Changing a nanobody's side chains against a PRD domain-containing protein

The target is a PRD domain-containing protein from Vagococcus acidifermentans.

Target sequence: MISNERRGIVDVHTQKAEILTNSPDREALEKTMSFIDGLLSEKDIKPTPVQYVVMMNHVNEMIKRSITQDRLPEFDLEMFADVSEESLGMAMQVVECIGKLSEEEGYLLSIHFETAKNN

Starting nanobody, numbered sequentially along the chain: QVQLVESGGGLVQTGDSLRLSCAASGRLFSGLDMGWFRQAPGKERELVAAIGFIGGSTYYADFAKGRFTISRDNAKNMLYLRMSSLKPEDTAVYYCAAVLPDLPPRYWDELAYWGQGTQVTVSS

Modelled complex:
Amino acid sequence: MISNERRGIVDVHTQKAEILTNSPDREALEKTMSFIDGLLSEKDIKPTPVQYVVMMNHVNEMIKRSITQDRLPEFDLEMFADVSEESLGMAMQVVECIGKLSEEEGYLLSIHFETAKNN
Amino acid sequence: QVQLVESGGGLVQTGDSLRLSCAASGRLFSGLDMGWFRQAPGKERELVAAIGFIGGSTYYADFAKGRFTISRDNAKNMLYLRMSSLKPEDTAVYYCAAVLPDLPPRYWDELAYWGQGTQVTVSS
């Protein structure tokens, strides 16, 4: 079982810096995370520090796909029916913020928002 | 919340094959990357194999390459591990794990949803 004591292995500040350093577009990543911070505040959603880093890493992968245009394969969107409309709506705004992404990106990102929302 | 239940473990002989299954249920189990870990007595839990939600990209630990095959059935919410050419050193509790998309590998042990484990014992 994972315990809170293991979170000490994860240095959130070092991990954020590593993601930014390795990003193909640091400016876009910073802009997008600032946009996400606003959405989270508006909805009073408070991801844990580790959830935030994981979301940031996922957003960086979205930015990579936006640059390369290596789109996610199509999948059955009904598989995500239990994600709230709120979480999906937030995710779709992020997709629009990044640009040049398919709607599948919103469905994957919405899991990150929904998980944090259920804290 | 995601719930994971493993099955298919048991006592087998060296050289046998075995198929492990993991059923995912509950909320938000779609879109997760999944994998198998194992823990032998006195050892730390180690990654065996992982598979992505879409595209089916796979990772195998060196000891598993060529002998084990990970697969998933998203329509049935099932994860599988087919193990062949089993050896006594494969004796361990095998755990199903699921993680948020694009979780870096260093976080899997800390942040995965875990099943209860299923015992695999390989006799000589």

All structures and binding outcomes here are computer predictions, not measurements.

The first mutant changes Leu100 to Phe and Asp102 to Ser in the nanobody's CDR3. Leu100 rests against the target's Val54 and His112, while Asp102 hydrogen-bonds to Asn57 and His58 near the like-charged Glu61. The pair is predicted to be very damaging, so the starting design remains the baseline. No reliable bound structure emerges, but phenylalanine may be too bulky here.

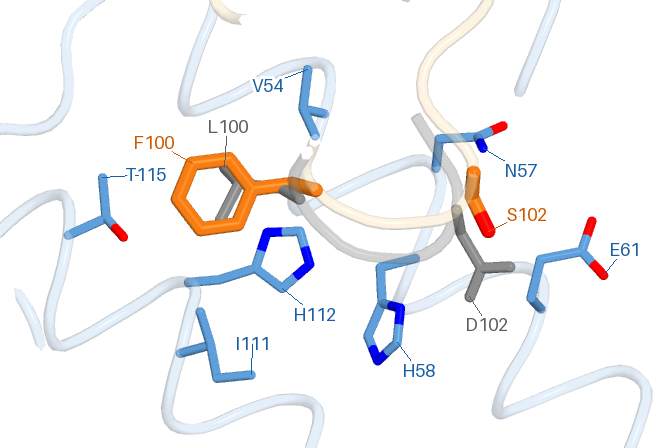
Leu100 to Phe and Asp102 to Ser on the earlier pose, with old side chains gray, new ones orange, and target residues including Val54, His58 and His112 blue. These views use one predicted model apiece and draw its polar contacts as dashes; only those that persist from model to model count as bonds in the text.

Next come Leu28 to Lys in CDR1 and Gly55 to Ala in CDR2. Leu28 contacts the target's Asp82, Val83 and Glu114, and Gly55 grazes its Pro73. The result is predicted to be neutral and is not kept. Lys28 retains only Asp82, and the binder's Arg27 loses its salt bridge to Glu114, perhaps offset by Ser30 reaching target Phe80.

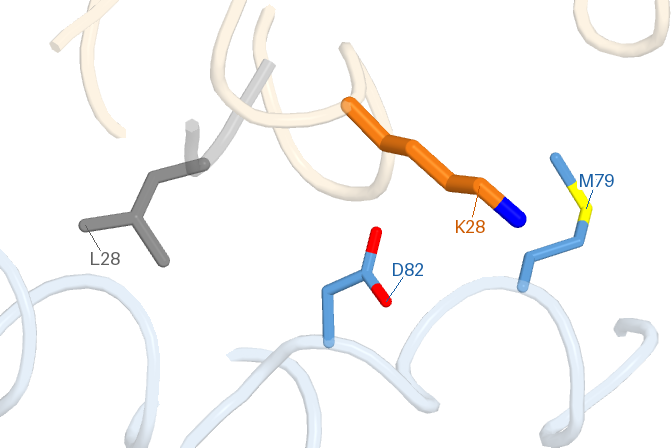
Leu28 to Lys on the new pose, beside target Met79 and Asp82.

Leu28 to Tyr is paired with Ser30 to Asp, also in CDR1, where the serine hydrogen-bonds to the backbone of target Met79. Predicted affinity falls sharply. The nanobody cannot be placed with confidence, though a negative charge near target Asp82 or the larger ring could be responsible.

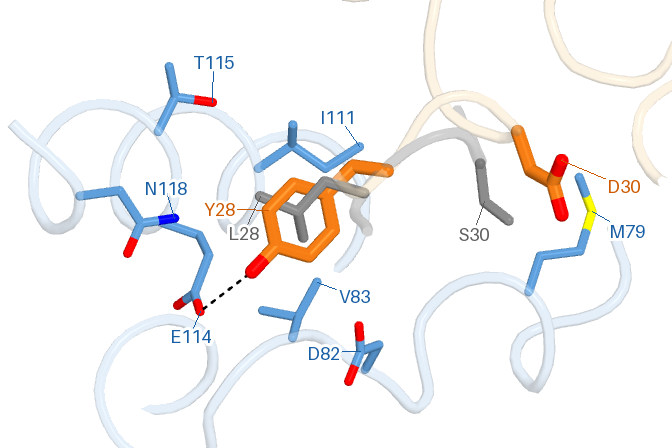
Leu28 to Tyr and Ser30 to Asp near target Met79, Asp82 and Glu114.

Another mutant combines Gly31 to Ala in CDR1 with Glu110 to Pro in CDR3. Gly31 skims the target's Phe80, Leu108 and Ile111, and Glu110 lies against its Ile9 and Val10. The combination comes out far behind in the prediction. With no dependable structure, crowding at position 31 and backbone strain from proline are both plausible.

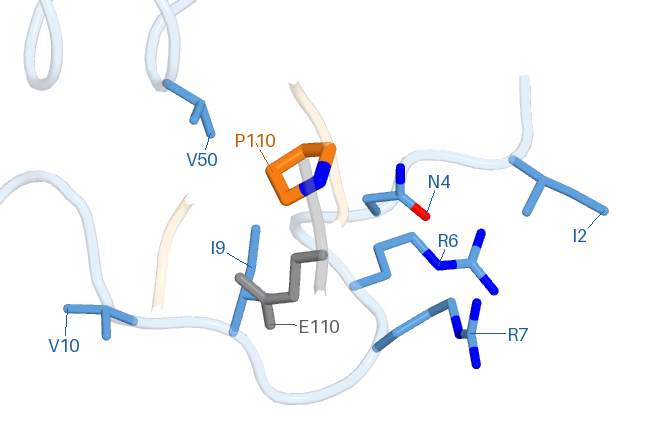
Glu110 to Pro near target Ile9, Val10 and Val50.

Leu28 to Met accompanies Phe53 to Leu in CDR2, where the ring nestles among the target's Phe75, Met79, Phe80 and Leu108. These replacements are predicted to be highly deleterious. The new contacts are uncertain, but leucine may fill this hydrophobic patch less completely.

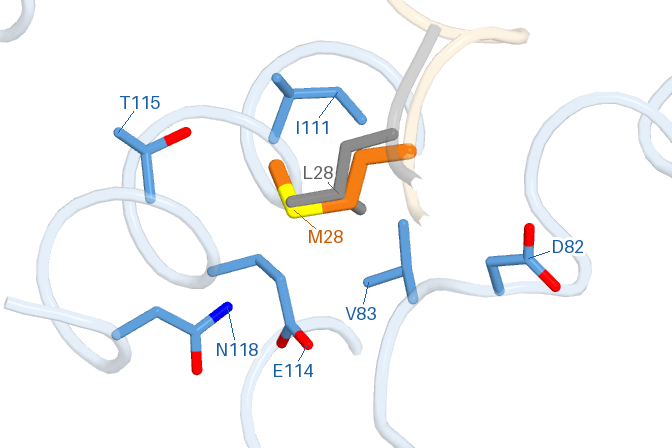
Leu28 to Met beside target Asp82, Val83 and Glu114.

The same ring changes in Phe53 to His, together with Leu103 to Ile in CDR3, which touches target Val54. Predicted affinity falls. No trustworthy pose results; the more polar histidine may suit the greasy patch poorly, although isoleucine's branching could also matter.

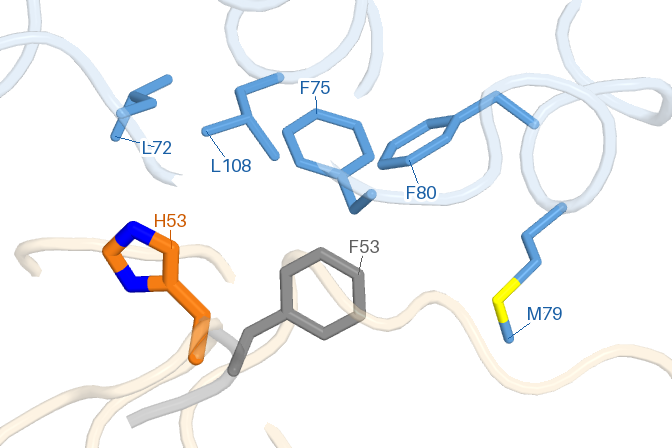
Phe53 to His among target Phe75, Met79, Phe80 and Leu108.

In CDR3, Asp102 to Tyr joins Arg106 to Asn. Asp102 hydrogen-bonds to target Asn57 and His58 beside Glu61, and Arg106 forms a salt bridge with target Glu18. This mutant is predicted to be beneficial and becomes the baseline. In a shifted pose, Tyr102 keeps the backbone hydrogen bond to Asn57, lies against His58 and Glu61, and hydrogen-bonds to target Arg65, while Asn106 makes only glancing contact. Relief of charge repulsion and the ring's reach may outweigh the lost salt bridge.

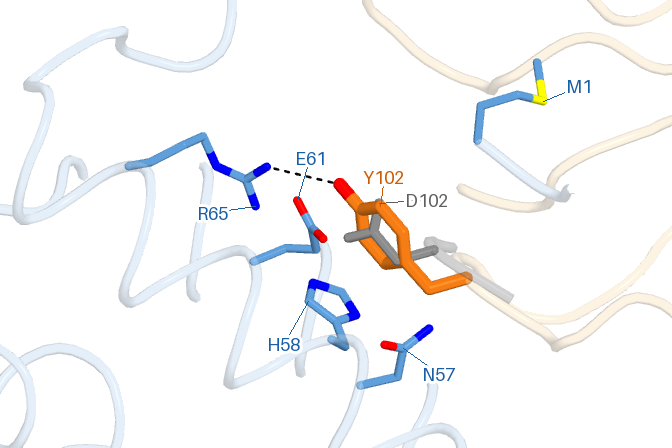
Asp102 to Tyr with target Asn57, His58, Glu61 and Arg65.

Gly31 to Ala returns with Gly55 to Arg, replacing glycines that brush the target around Phe80 and Pro73 respectively. The pair is predicted to be very harmful. Its binding mode is unresolved, but either side chain might crowd the interface or disturb a loop shape that glycine permits.

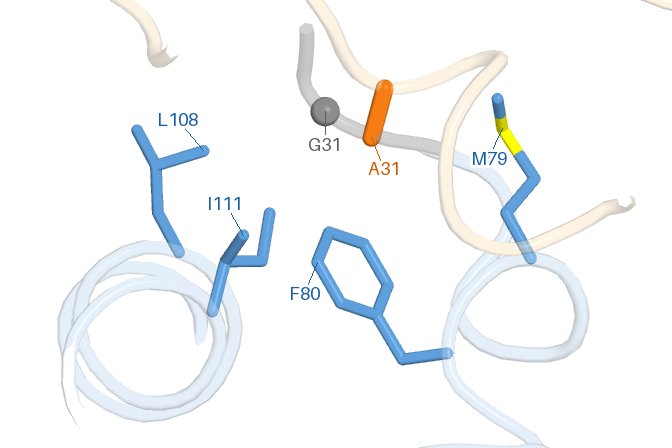
Gly31 to Ala near target Phe80, Leu108 and Ile111.

Leu32 to Ile in CDR1 comes with Ala50 to Gly in CDR2. Leu32 only just reaches target Ile111, and Ala50 has no lasting target contact. The mutant comes out behind in the prediction. Neither new residue engages the target, yet the binder's Leu28 loses its hold on Asp82 and Val83, suggesting an indirect effect on loop support.

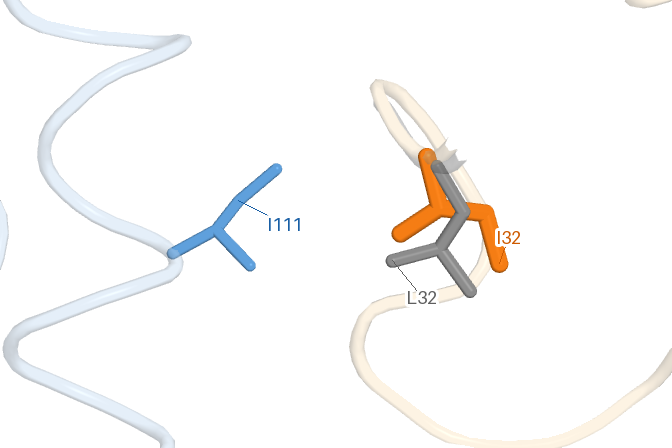
Leu32 to Ile near target Ile111.

Leu28 to Phe is tried with Tyr107 to Leu in CDR3. Leu28 meets target Asp82, Val83 and Glu114, and Tyr107 leans on target Gln15 and Val50. The changes are predicted to be tolerated, without gain, and the baseline stands. Phe28 now contacts the target's Val83, Ile111 and Glu114, and Leu107 its Val10 and Val50, apparently an even trade.

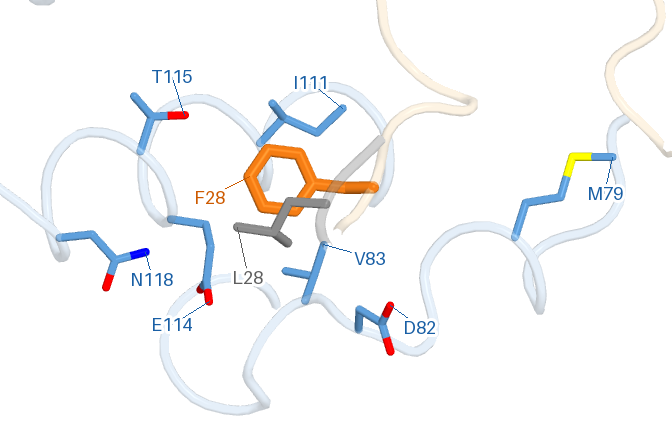
Leu28 to Phe beside target Val83, Ile111 and Glu114.

Tyr107 to Leu is then paired with Leu103 to Gln, whose leucine sits against target Val54. Predicted affinity rises greatly, and both replacements enter the baseline. Gln103 still meets Val54, while Leu107 touches the target only lightly. Nearby, Leu100 regains Val54, and Pro101 settles against target His112 with a backbone hydrogen bond, although Leu100 leaves target Ile111. The two changes together may let CDR3 seat better.

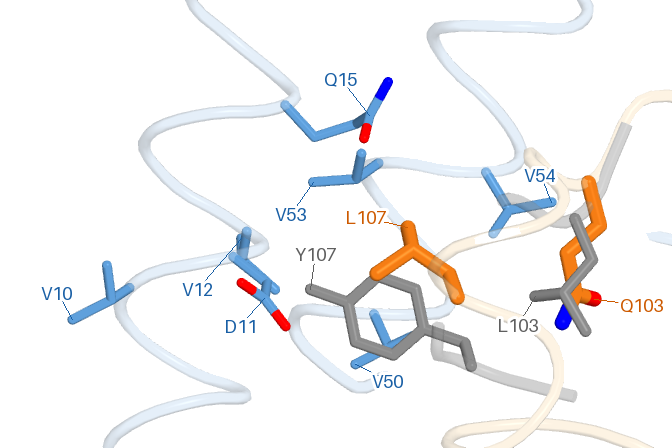
Tyr107 to Leu and Leu103 to Gln near target Gln15, Val50 and Val54.

In CDR1, Leu28 to Phe is combined with Gly31 to Ala. Leu28 now touches target Glu114 and makes a backbone hydrogen bond to Asp82, while Gly31 still skims the Phe80 patch. The mutant is predicted to be harmful. Phe28 moves to target Ile111, Ala31 presses on Phe80, and Ser30 loses its hydrogen bond to target Met79. The added methyl may displace the loop, consistent with the earlier Ala31 mutants.

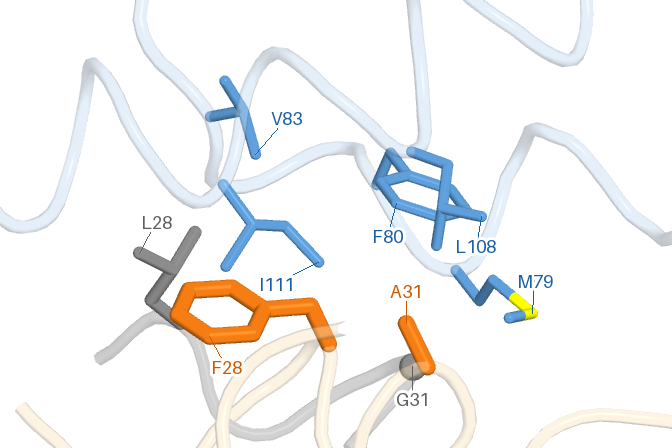
Leu28 to Phe and Gly31 to Ala on the new pose, near target Met79, Phe80 and Ile111.

Leu28 to Phe is also tried with Ser30 to Gly, which removes the hydroxyl facing target Met79. This pair is predicted to be harmless, though it is not adopted. Both new residues make only faint contact, while the binder's Ile54 gains target Leu108. The original side chains at 28 and 30 therefore seem dispensable.

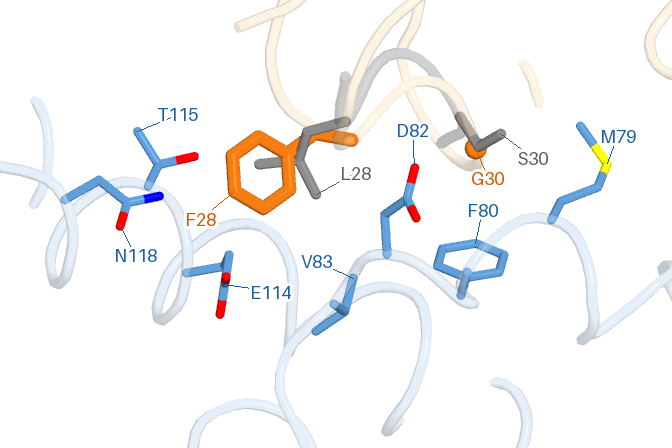
Leu28 to Phe and Ser30 to Gly near target Met79, Phe80 and Asp82.

Leu32 to Glu and Phe53 to Tyr alter the residue bordering target Ile111 and the ring in the hydrophobic patch. Predicted affinity drops. The pose shifts, Glu32 finds no stable partner, and Tyr53 keeps only target Met79, losing Phe75, Phe80 and Leu108. The hydroxyl may fit the patch poorly, or the new charge may unsettle CDR1.

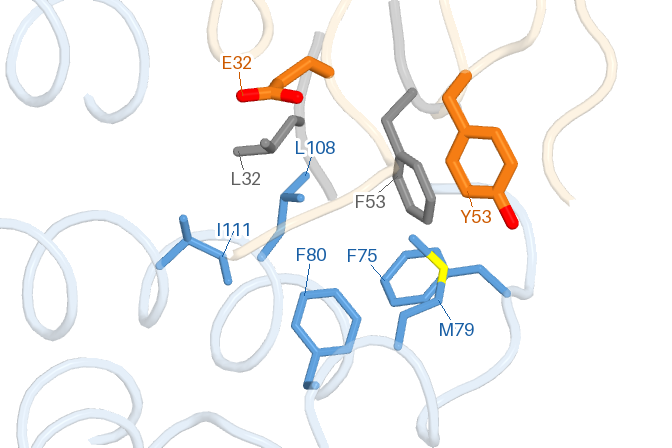
Phe53 to Tyr and Leu32 to Glu with target Phe75, Met79, Phe80 and Ile111.

Leu28 to Tyr reappears with Pro104 to Asn in CDR3, where proline rests on target Gln15 and Asn57. The prediction puts this mutant far behind. In an altered pose, Tyr28 contacts target Val83, Asn104 scarcely reaches the surface, and Pro101 loses its hydrogen bond to target His112. Proline's rigidity may organize CDR3, although the tyrosine could share the blame.

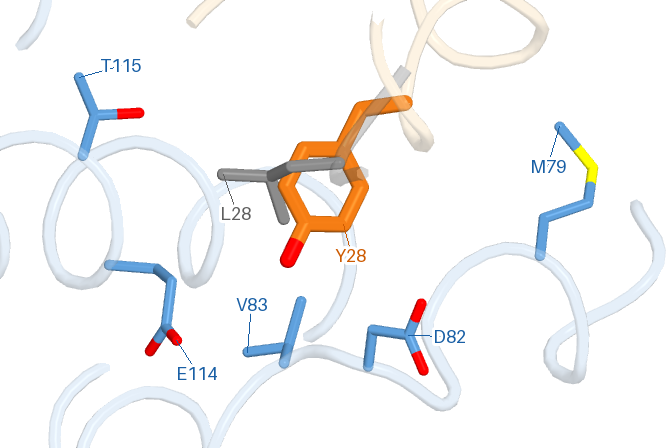
Leu28 to Tyr near target Asp82, Val83 and Glu114.

Gly31 to Tyr and Gln103 to Tyr place rings at positions facing target Phe80 and Val54 respectively. They are predicted to be severely damaging. No convincing complex is obtained, but the result fits the idea that position 31 has little room for a side chain.

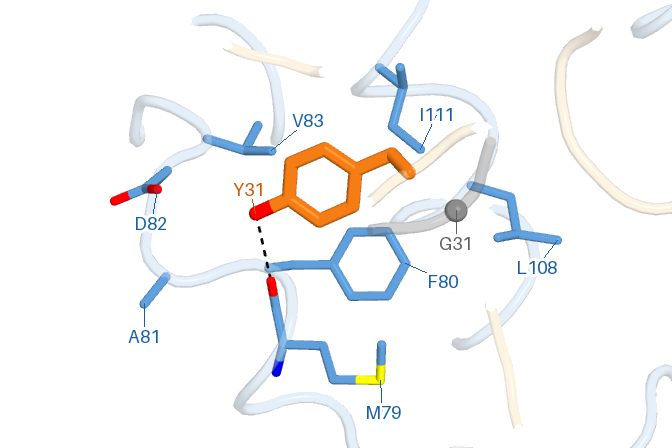
Gly31 to Tyr near target Phe80, Leu108 and Ile111.

Ser57 to Arg in CDR2 and Val99 to Ala in CDR3 replace binder residues with no persistent target contact. The mutant is predicted to be advantageous and becomes the baseline. Neither new residue holds a contact either, so the contacts do not explain the gain.

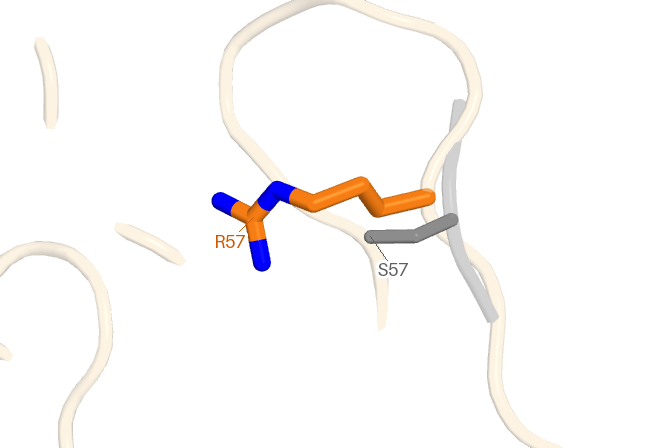
Ser57 to Arg, with no target residue close enough to draw.

Gly55 to Glu in CDR2 is combined with Pro101 to Lys in CDR3. Gly55 grazes target Pro73, and Pro101 fits among target His58, Leu108, Ile111 and His112. Predicted affinity falls steeply, leaving the baseline unchanged. Glu55 gains a salt bridge to target Arg65 and touches Leu72, but Lys101 retains only His58 and Leu108, and other CDR3 contacts slip. Losing the compact, rigid proline probably costs more than the salt bridge returns.

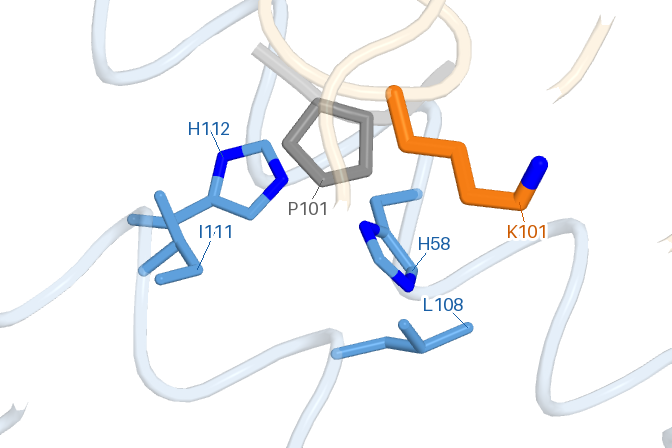
Pro101 to Lys among target His58, Leu108, Ile111 and His112.

The best design carries Ser57 to Arg, Val99 to Ala, Asp102 to Tyr, Leu103 to Gln, Arg106 to Asn and Tyr107 to Leu. It comes out far ahead of the start in the prediction, with a confidently modelled interface.

Final sequence: QVQLVESGGGLVQTGDSLRLSCAASGRLFSGLDMGWFRQAPGKERELVAAIGFIGGRTYYADFAKGRFTISRDNAKNMLYLRMSSLKPEDTAVYYCAAALPYQPPNLWDELAYWGQGTQVTVSS

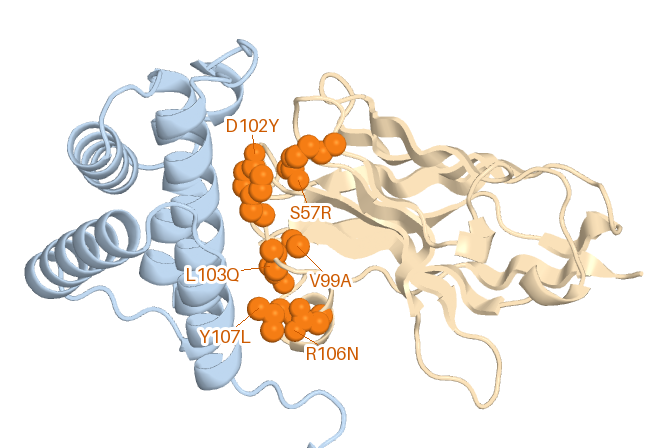
The whole final complex, with the target pale blue, the binder pale orange and side chains that differ from the start as orange spheres.

The predictions favor a binder that covers the target's hydrophobic surfaces with closely fitting side chains. In CDR2, that means Phe53 against target Phe75, Met79, Phe80 and Leu108, and Ile54 against Leu72, Pro73 and Phe75. In CDR3, it means Leu100 and Pro101 around target His112, an uncharged ring such as Tyr102 beside target Glu61 and Arg65, and Gln103 together with Leu107. The binder's Glu110 and Leu111 extend the interface to target Ile9, Val10 and Val50, while Arg27 in CDR1 supplies a positive charge for target Glu114.

Binder positions 28 and 30 accept some variation. The predictions disfavor mutants that enlarge Gly31, put a smaller or more polar residue at 53, or replace Leu32, Pro101 or Pro104. Because every replacement comes with a partner, these preferences for individual positions remain inferences.